Side-chain changes in a minibinder against a Bradyrhizobium protein

The target is a metal binding domain-containing protein from Bradyrhizobium. The site centres on its N-terminus and the adjoining helix, where alanines and a leucine lie beside glutamates. A 63-residue minibinder faces this surface with its helices 2 and 3.

Target sequence: MHPAAVQALFEEETKHLGPALCARRGWTMHRIDFPIINCSFNGCGRTPLRLTLTCDNWNELPPSIRLETPSGEPLRVLPPNPTGVFHAGPHHVTNLPFVCMRGSREYHTHPSHVTDYWDGCRGSSSYTIGGIMTQIWNAWLKGAG

Starting binder: VRDVEMMLDYGERHGLMATFSPSKRSVARRAAELIVAAYGRTATEEELIAHFVEVLGLEARVD

Modelled complex:
């Protein structure tokens, strides 16, 4: 995709991720600076889950998503995972646990899912940048209970 | 600014943005600004328009 289209779309899809939304959802938005989003999910008396999304060819490709400790180091120990979204892996590219969900680059590039095409998801409201983050957040919330 | 409006005017006159929502039009304007930022010192008007048409063509041709 043309680099200008990538950045323009990223900016449009992240403009609603402001202080009010973050306060309501218990998110700490550490950084939004194309192509990077760095955000923590907080609440429920749990250790925060921190993510980095790299949206470097959005939306031709889904974001690459790294799970992190609250301090921003690569996460090696999964949160509680009843939905299966947080996968121990390791992923063959990153050698780390990963987000195993439609809308994650690590999911669509995994040998078990290479035929589950991202093109079938993109352009819908559930698979905007905010939609992908919301799905991961809901998966994290389900591990609380 | 003048180059951004020139590109947007081209897109409107040629019907390339006719079905765009307000959100898509905002994306198109921002993409034109980024094209000018990247190429505006050296590109001709024709080259800027070619970049913009490529952007609009990708949006219009999403399968």
């Amino acid at each position: 995709m043309h680099p200008a289209a990538v950045q323009a779309l990223f900016e449009e899809e992240t403009k609603h991720l402001g202080p009010a939304l973050c306060a309501r959802r218990g998110w700490t938005m550490h950084r939004i600076d194309f192509p990077i989003i760095n955000c923590s999910f907080n609440g429920c008396g749990r250790t925060p889950l921190r993510l980095t999304l790299t949206c470097d060819n959005w939306n031709e490709l889904p974001p690459s998503i790294r799970l992190e400790t609250p301090s921003g180091e690569p996460l090696r120990v999964l949160p509680p995972n009843p939905t299966g979204v947080f996968h121990a892996g390791p992923h063959h590219v990153t050698n780390l646990p990963f987000v195993c969900m439609r809308g994650s680059r690590e999911y669509h590039t995994h040998p078990s899912h290479v035929t589950d095409y991202w093109d079938g998801c993109r352009g819908s409201s559930s698979y905007t940048i905010g939609g992908i983050m919301t799905q991961i957040w809901n998966a994290w919330l389900k591990g609380a209970g | 600014v003048r180059d951004v409006e020139m590109m947007l005017d081209y897109g409107e006159r040629h019907g390339l943005m006719a079905t765009f929502s307000p959100s898509k039009r905002s994306v198109a304007r921002r993409a034109a600004e980024l094209i000018v930022a990247a190429y505006g010192r050296t590109a001709t008007e024709e080259e800027l328009i070619a970049h913009f048409v490529e952007v609009l063509g990708l949006e219009a041709r999403v399968d």

All structures and shifts in binding here come from computation, not measurement. Each step changes the template, meaning the best binder so far.

Step 1. What do p.Ser23Arg in helix 2 and p.Glu54Asn in helix 3 do to the starting binder? Prediction: The variant is expected to be a stronger binder and becomes the template. Where Ser23 hydrogen-bonds to target Glu12, the longer, positive arginine lies against it and forms a salt bridge. Residue 54 contacts target His2 either way. The charge pair is a plausible cause, though the changes are not tested separately.

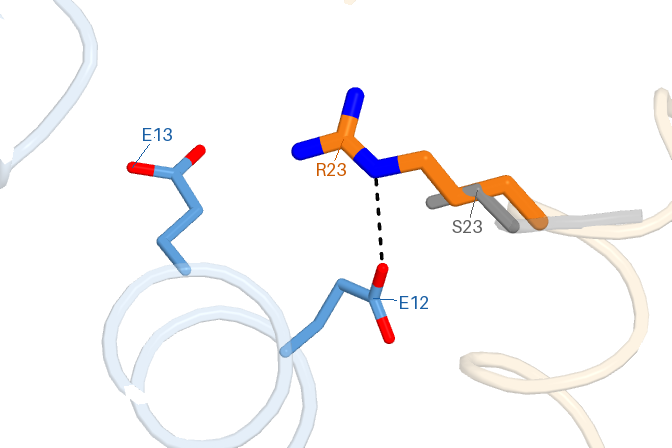
The p.Ser23Arg change, with the old side chain gray, the new one orange, and target Glu12 and Glu13 blue. Each close-up shows one of several predicted models, with close polar atoms joined by dashes; the discussion ignores those that don't recur across predictions.

Step 2. How does the template respond to p.Ile35Tyr in helix 2 with p.His51Tyr in helix 3? Prediction: A far weaker binder is expected, and neither change is kept. Tyr35 still meets target His2, but Tyr51 loses the histidine's hydrogen bond to that residue and finds no lasting partner. The lost bond or the bulkier rings could be responsible.

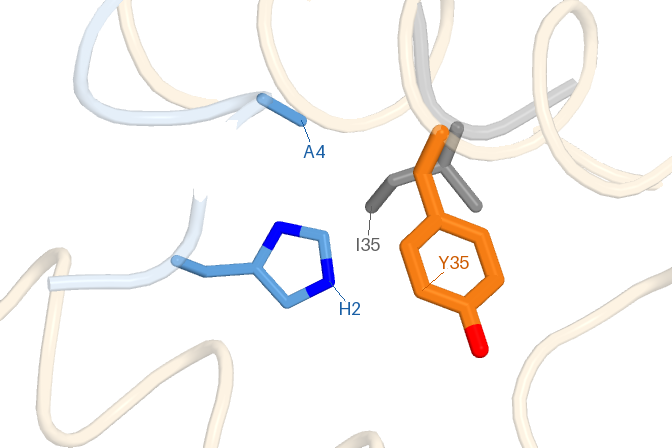
The p.Ile35Tyr change beside target His2 and Ala4.

Step 3. What follows from p.Tyr39His in helix 2 and p.Leu58Met in helix 3? Prediction: This design is expected to be a much weaker binder, so the template stands. Tyr39 grazes target His2, whereas histidine makes no stable contact. Met58 keeps target Met1 but trades His2 for Ala5. Reduced packing around His2 may outweigh a new salt bridge from binder Arg23 to target Glu13.

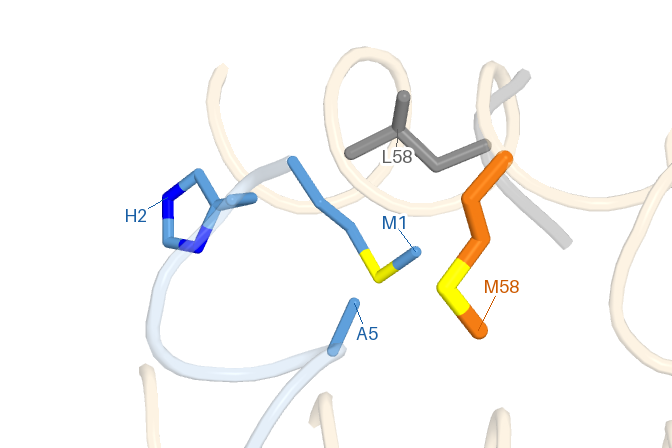
The p.Leu58Met change with target Met1, His2 and Ala5.

Step 4. What if helix 3 gains two acids, through p.Asn54Glu and p.Leu58Asp? Prediction: Binding is expected to be about the same, and the template stays. Residue 54 still rests on target His2, now joined by binder His51. Asp58 keeps contact with target Met1 and replaces leucine's packing on His2 with a hydrogen bond to its backbone, apparently an even exchange.

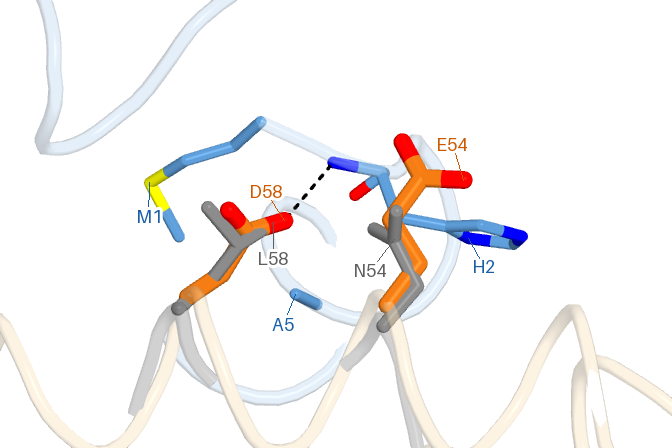
The p.Leu58Asp and p.Asn54Glu changes near target Met1, His2 and Ala5.

Step 5. How does p.Arg23Trp in helix 2 fare alongside p.Leu58Ala in helix 3? Prediction: The pair is expected to give a far weaker binder and is dropped. Tryptophan spreads over target Leu9, Glu12 and Glu13 but cannot form arginine's salt bridge to Glu12. Alanine only skims target Met1 and Ala5, where leucine covers Met1 and His2, and binder Ala31 parts from target Ala4. Lost charge and lost packing may both count.

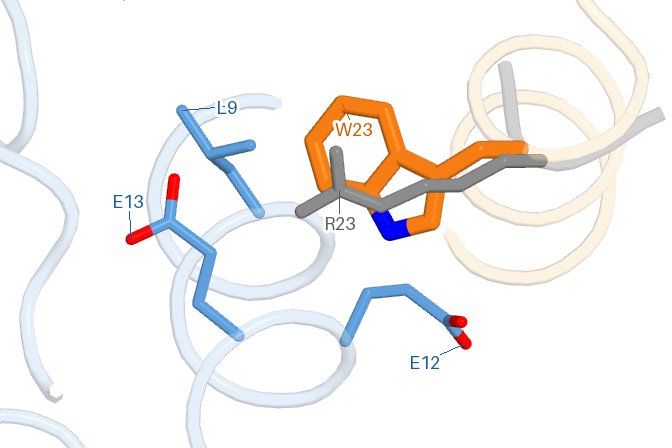
The p.Arg23Trp change with target Leu9, Glu12 and Glu13.

Step 6. What is the effect of p.Tyr39Asn alone, in helix 2? Prediction: The result is expected to be a much weaker binder, so Tyr39 stays. Its light touch on target His2 disappears, along with the hydrogen bond from binder His51 and the packing from binder Val55 to that residue. Binder Leu34 also loses target Ala8, although Leu58 gains target Leu9. The tyrosine probably holds neighbouring side chains in place, which could also account for step 3.

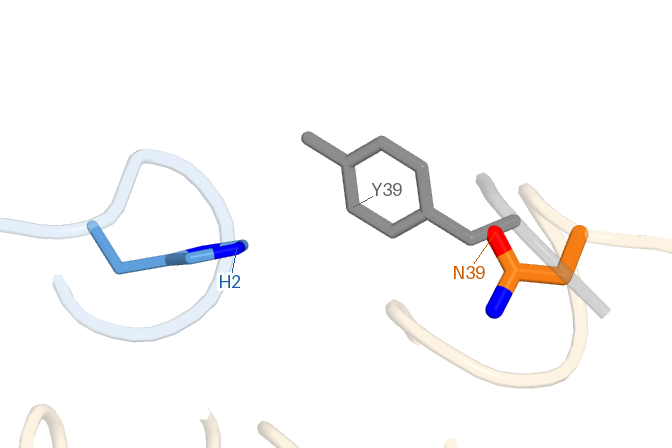
The p.Tyr39Asn change and target His2.

Step 7. Does p.Asp63Asn, in the binder's terminal loop, make a difference? Prediction: An equally strong binder is expected, near enough, and the template is unaltered. Both side chains merely brush target Gly123, so removing the charge seems to matter little here.

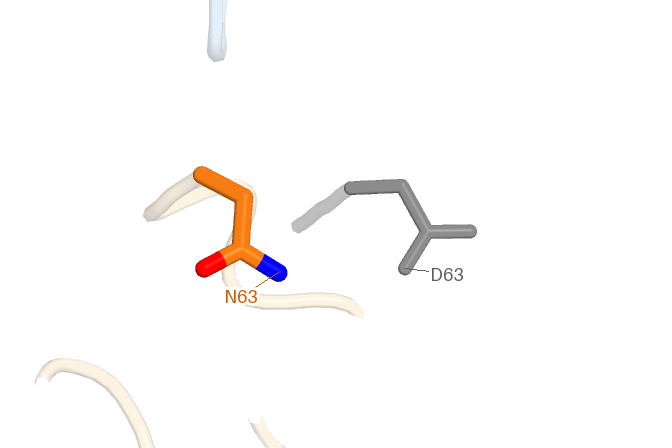
The p.Asp63Asn change, with the old binder overlaid on the new pose and no target residue near enough to draw.

Step 8. What does p.Glu59Leu do in helix 3? Prediction: It is expected to make a stronger binder and is carried forward. Glutamate has no consistent partner on the target, while leucine settles against target Leu9, and binder Asp63 now packs against target Gly123. Covering a hydrophobic side chain with another likely explains the gain.

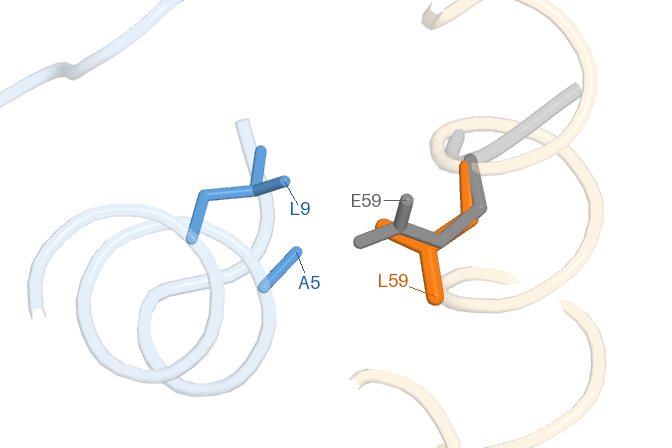
The p.Glu59Leu change beside target Ala5 and Leu9.

Step 9. What comes of p.Arg23Lys in helix 2? Prediction: Expected binding is essentially unchanged, and arginine remains. In this template's model, Arg23 lies against target Glu12 without a salt bridge, and lysine does likewise. Either long, positive side chain appears to suit this acidic patch.

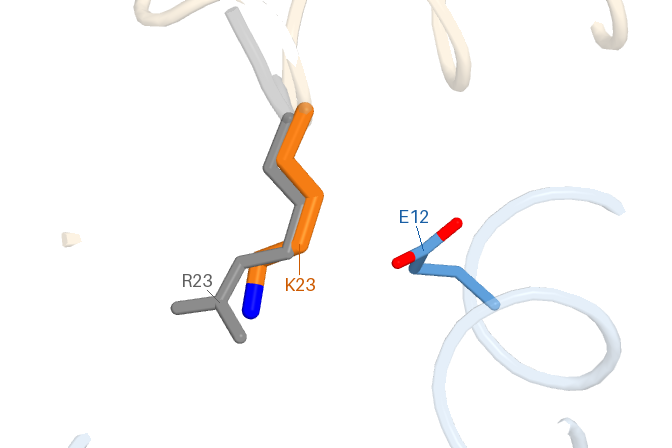
The p.Arg23Lys change next to target Glu12.

Step 10. How do p.Asn54Glu and p.Leu58Asp in helix 3 combine with p.Asp63Asn in the terminal loop? Prediction: Together they are expected to yield a stronger binder, which becomes the template. Glu54 packs against target His2, which Asn54 by now hardly reaches. Asp58 keeps target Met1 and again swaps packing on His2 for a backbone hydrogen bond, while residue 63 stays on target Gly123. These changes are neutral in steps 4 and 7, so Leu59 may have altered their setting, but none can be credited individually.

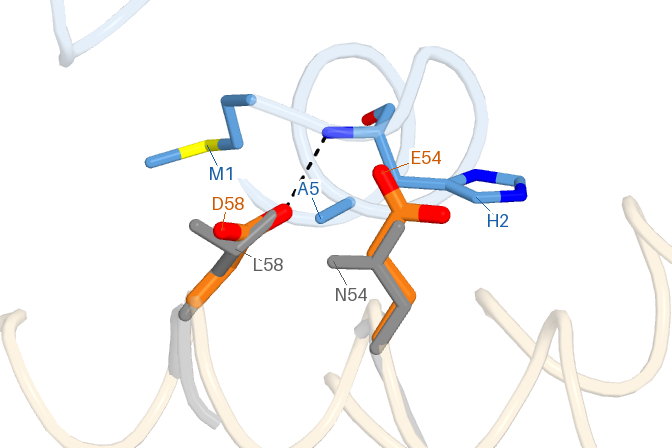
The p.Leu58Asp and p.Asn54Glu changes with target Met1, His2 and Ala5.

Step 11. What happens with p.Asp3Leu in helix 1? Prediction: The variant is expected to be a comparable binder and is not adopted. Neither side chain makes persistent contact with the target, which probably explains the tolerance.

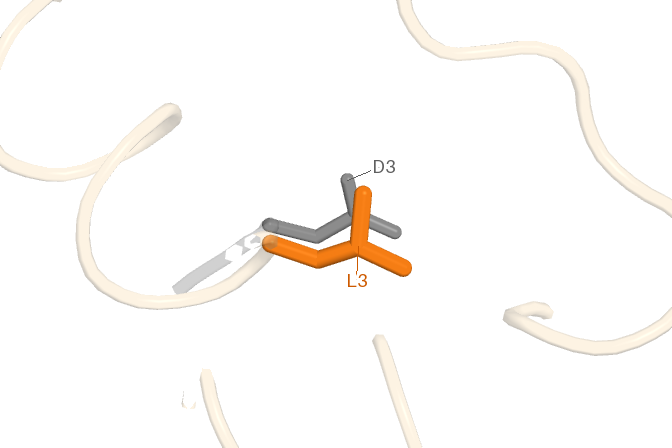
The p.Asp3Leu change, with no target residue close enough to show.

Step 12. How do p.Arg30Ile and p.Ile35Val, both in helix 2, affect the design? Prediction: A weaker binder is expected, and both are discarded. Ile30 retains target Ala8 but gives up the salt bridge to Glu11. The shorter Val35 scarcely reaches target His2 and Ala4, against which isoleucine packs. A new hydrogen bond from binder Ser26 to target Glu12 seems insufficient to compensate.

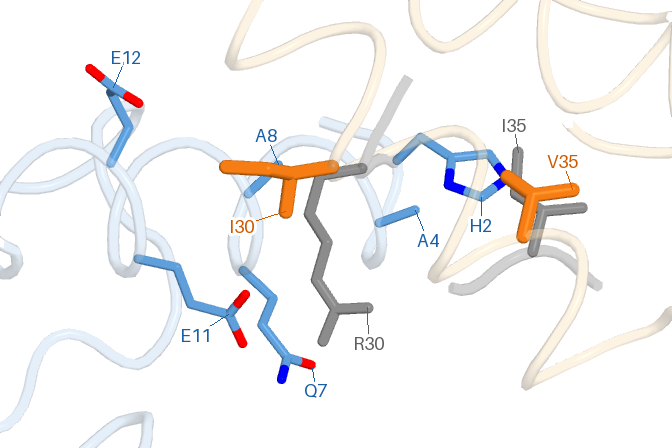
The p.Arg30Ile and p.Ile35Val changes along target His2, Ala4, Ala8 and Glu11.

Step 13. What about p.Arg30Tyr in helix 2 with p.Val62Ile in the terminal loop? Prediction: This variant is expected to be a weaker binder, leaving the template in place. Tyrosine contacts target Ala8 and Glu11 without arginine's salt bridge. Ile62 keeps target Leu9 and adds Asn59, while binder Asn63 loses target Gly123. The missing charge pair, shared with step 12, is a reasonable suspect, though neither step isolates it.

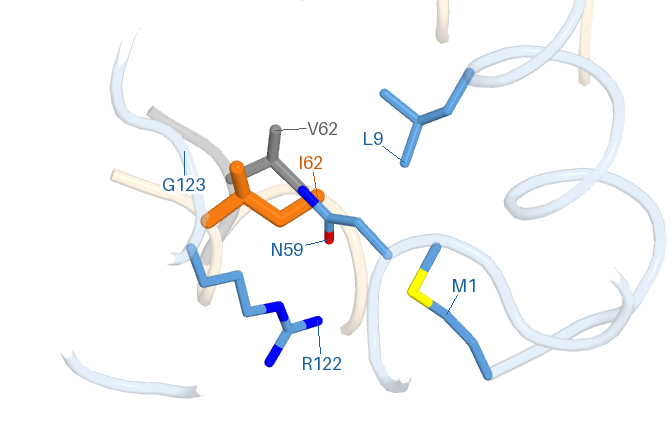
The p.Val62Ile change among target Met1, Leu9, Asn59, Arg122 and Gly123.

Step 14. Where do p.Val27Tyr in helix 2 and p.Asp58Asn in helix 3 lead? Prediction: They are expected to produce a weaker binder and are not retained. Asn58 preserves aspartate's contacts with target Met1 and His2. Tyr27 keeps target Leu9 and Glu12 but loses Ala8, and binder Arg23 and Leu34 lose their packing on target Glu12 and Ala8, respectively. The ring may be too large for valine's place between the helices.

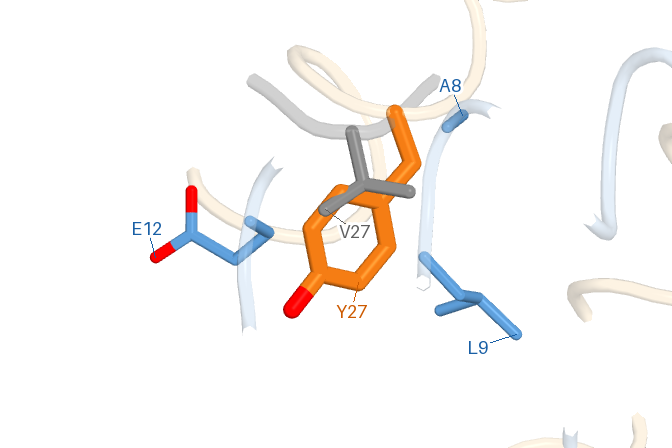
The p.Val27Tyr change facing target Ala8, Leu9 and Glu12.

Step 15. How does p.Asp58Gln in helix 3 compare with the template? Prediction: It is expected to bind about as well, and Asp58 stays. Glutamine keeps the contact with target Met1 and the hydrogen bond to the His2 backbone. It also packs against His2, as binder His51 ceases to. A negative charge thus appears unnecessary here.

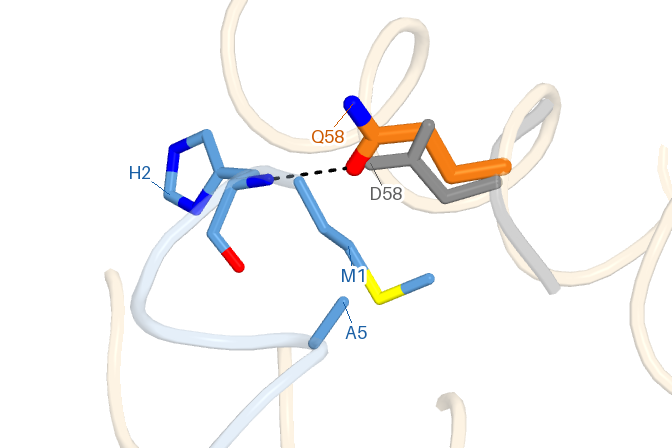
The p.Asp58Gln change near target Met1, His2 and Ala5.

Step 16. What results from p.Val27Leu and p.Leu34Lys in helix 2, plus p.Asp58Leu in helix 3? Prediction: A far weaker binder is expected, and none is kept. Leu27 meets the same target residues as valine. Lys34 loses target Ala8 and pairs with Glu11, whose salt bridge to binder Arg30 disappears. Leu58 exchanges the backbone hydrogen bond to target His2 for packing, while binder Ile35 and His51 stop packing there. The cost may be spread across these rearrangements.

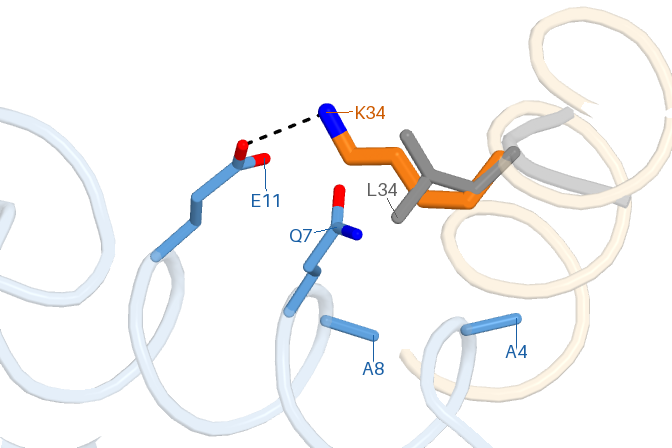
The p.Leu34Lys change with target Ala4, Gln7, Ala8 and Glu11.

The best design comes from step 10 and is expected to be a far stronger binder than the start. It carries p.Ser23Arg, p.Leu58Asp, p.Glu59Leu and p.Asp63Asn, with position 54 back at glutamate.

Final binder: VRDVEMMLDYGERHGLMATFSPRKRSVARRAAELIVAAYGRTATEEELIAHFVEVLGDLARVN

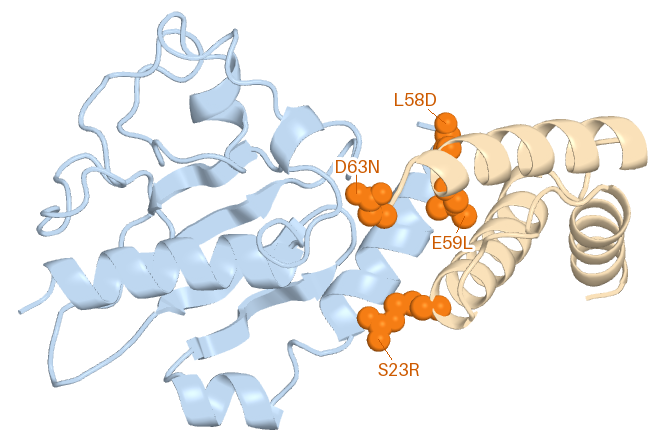
The final complex, with the target pale blue, the binder pale orange and side chains that differ from the start as orange spheres.

Along the target helix, the predictions favor a compact hydrophobic strip, binder Val27, Ala31, Leu34 and Ile35, over target Ala4, Ala8 and Leu9. Beside it they favor positive side chains: arginine or lysine at binder position 23 for target Glu12, and arginine at 30 for target Glu11. Leucine is preferred to glutamate at binder position 59, although its contact with target Leu9 is not evident in the final model, where binder Val62 touches that residue.

Around target Met1 and His2, the predictions favor binder His51, Glu54 and Val55, with Tyr39 as a likely support and a backbone hydrogen-bond partner such as aspartate or glutamine at 58. They argue most directly against replacing Tyr39 with a small polar residue. With less certainty, because the changes come in combinations, they disfavor aromatic rings at binder positions 23 and 27, resizing Ile35, replacing His51, removing the charge at 30 and adding one at 34.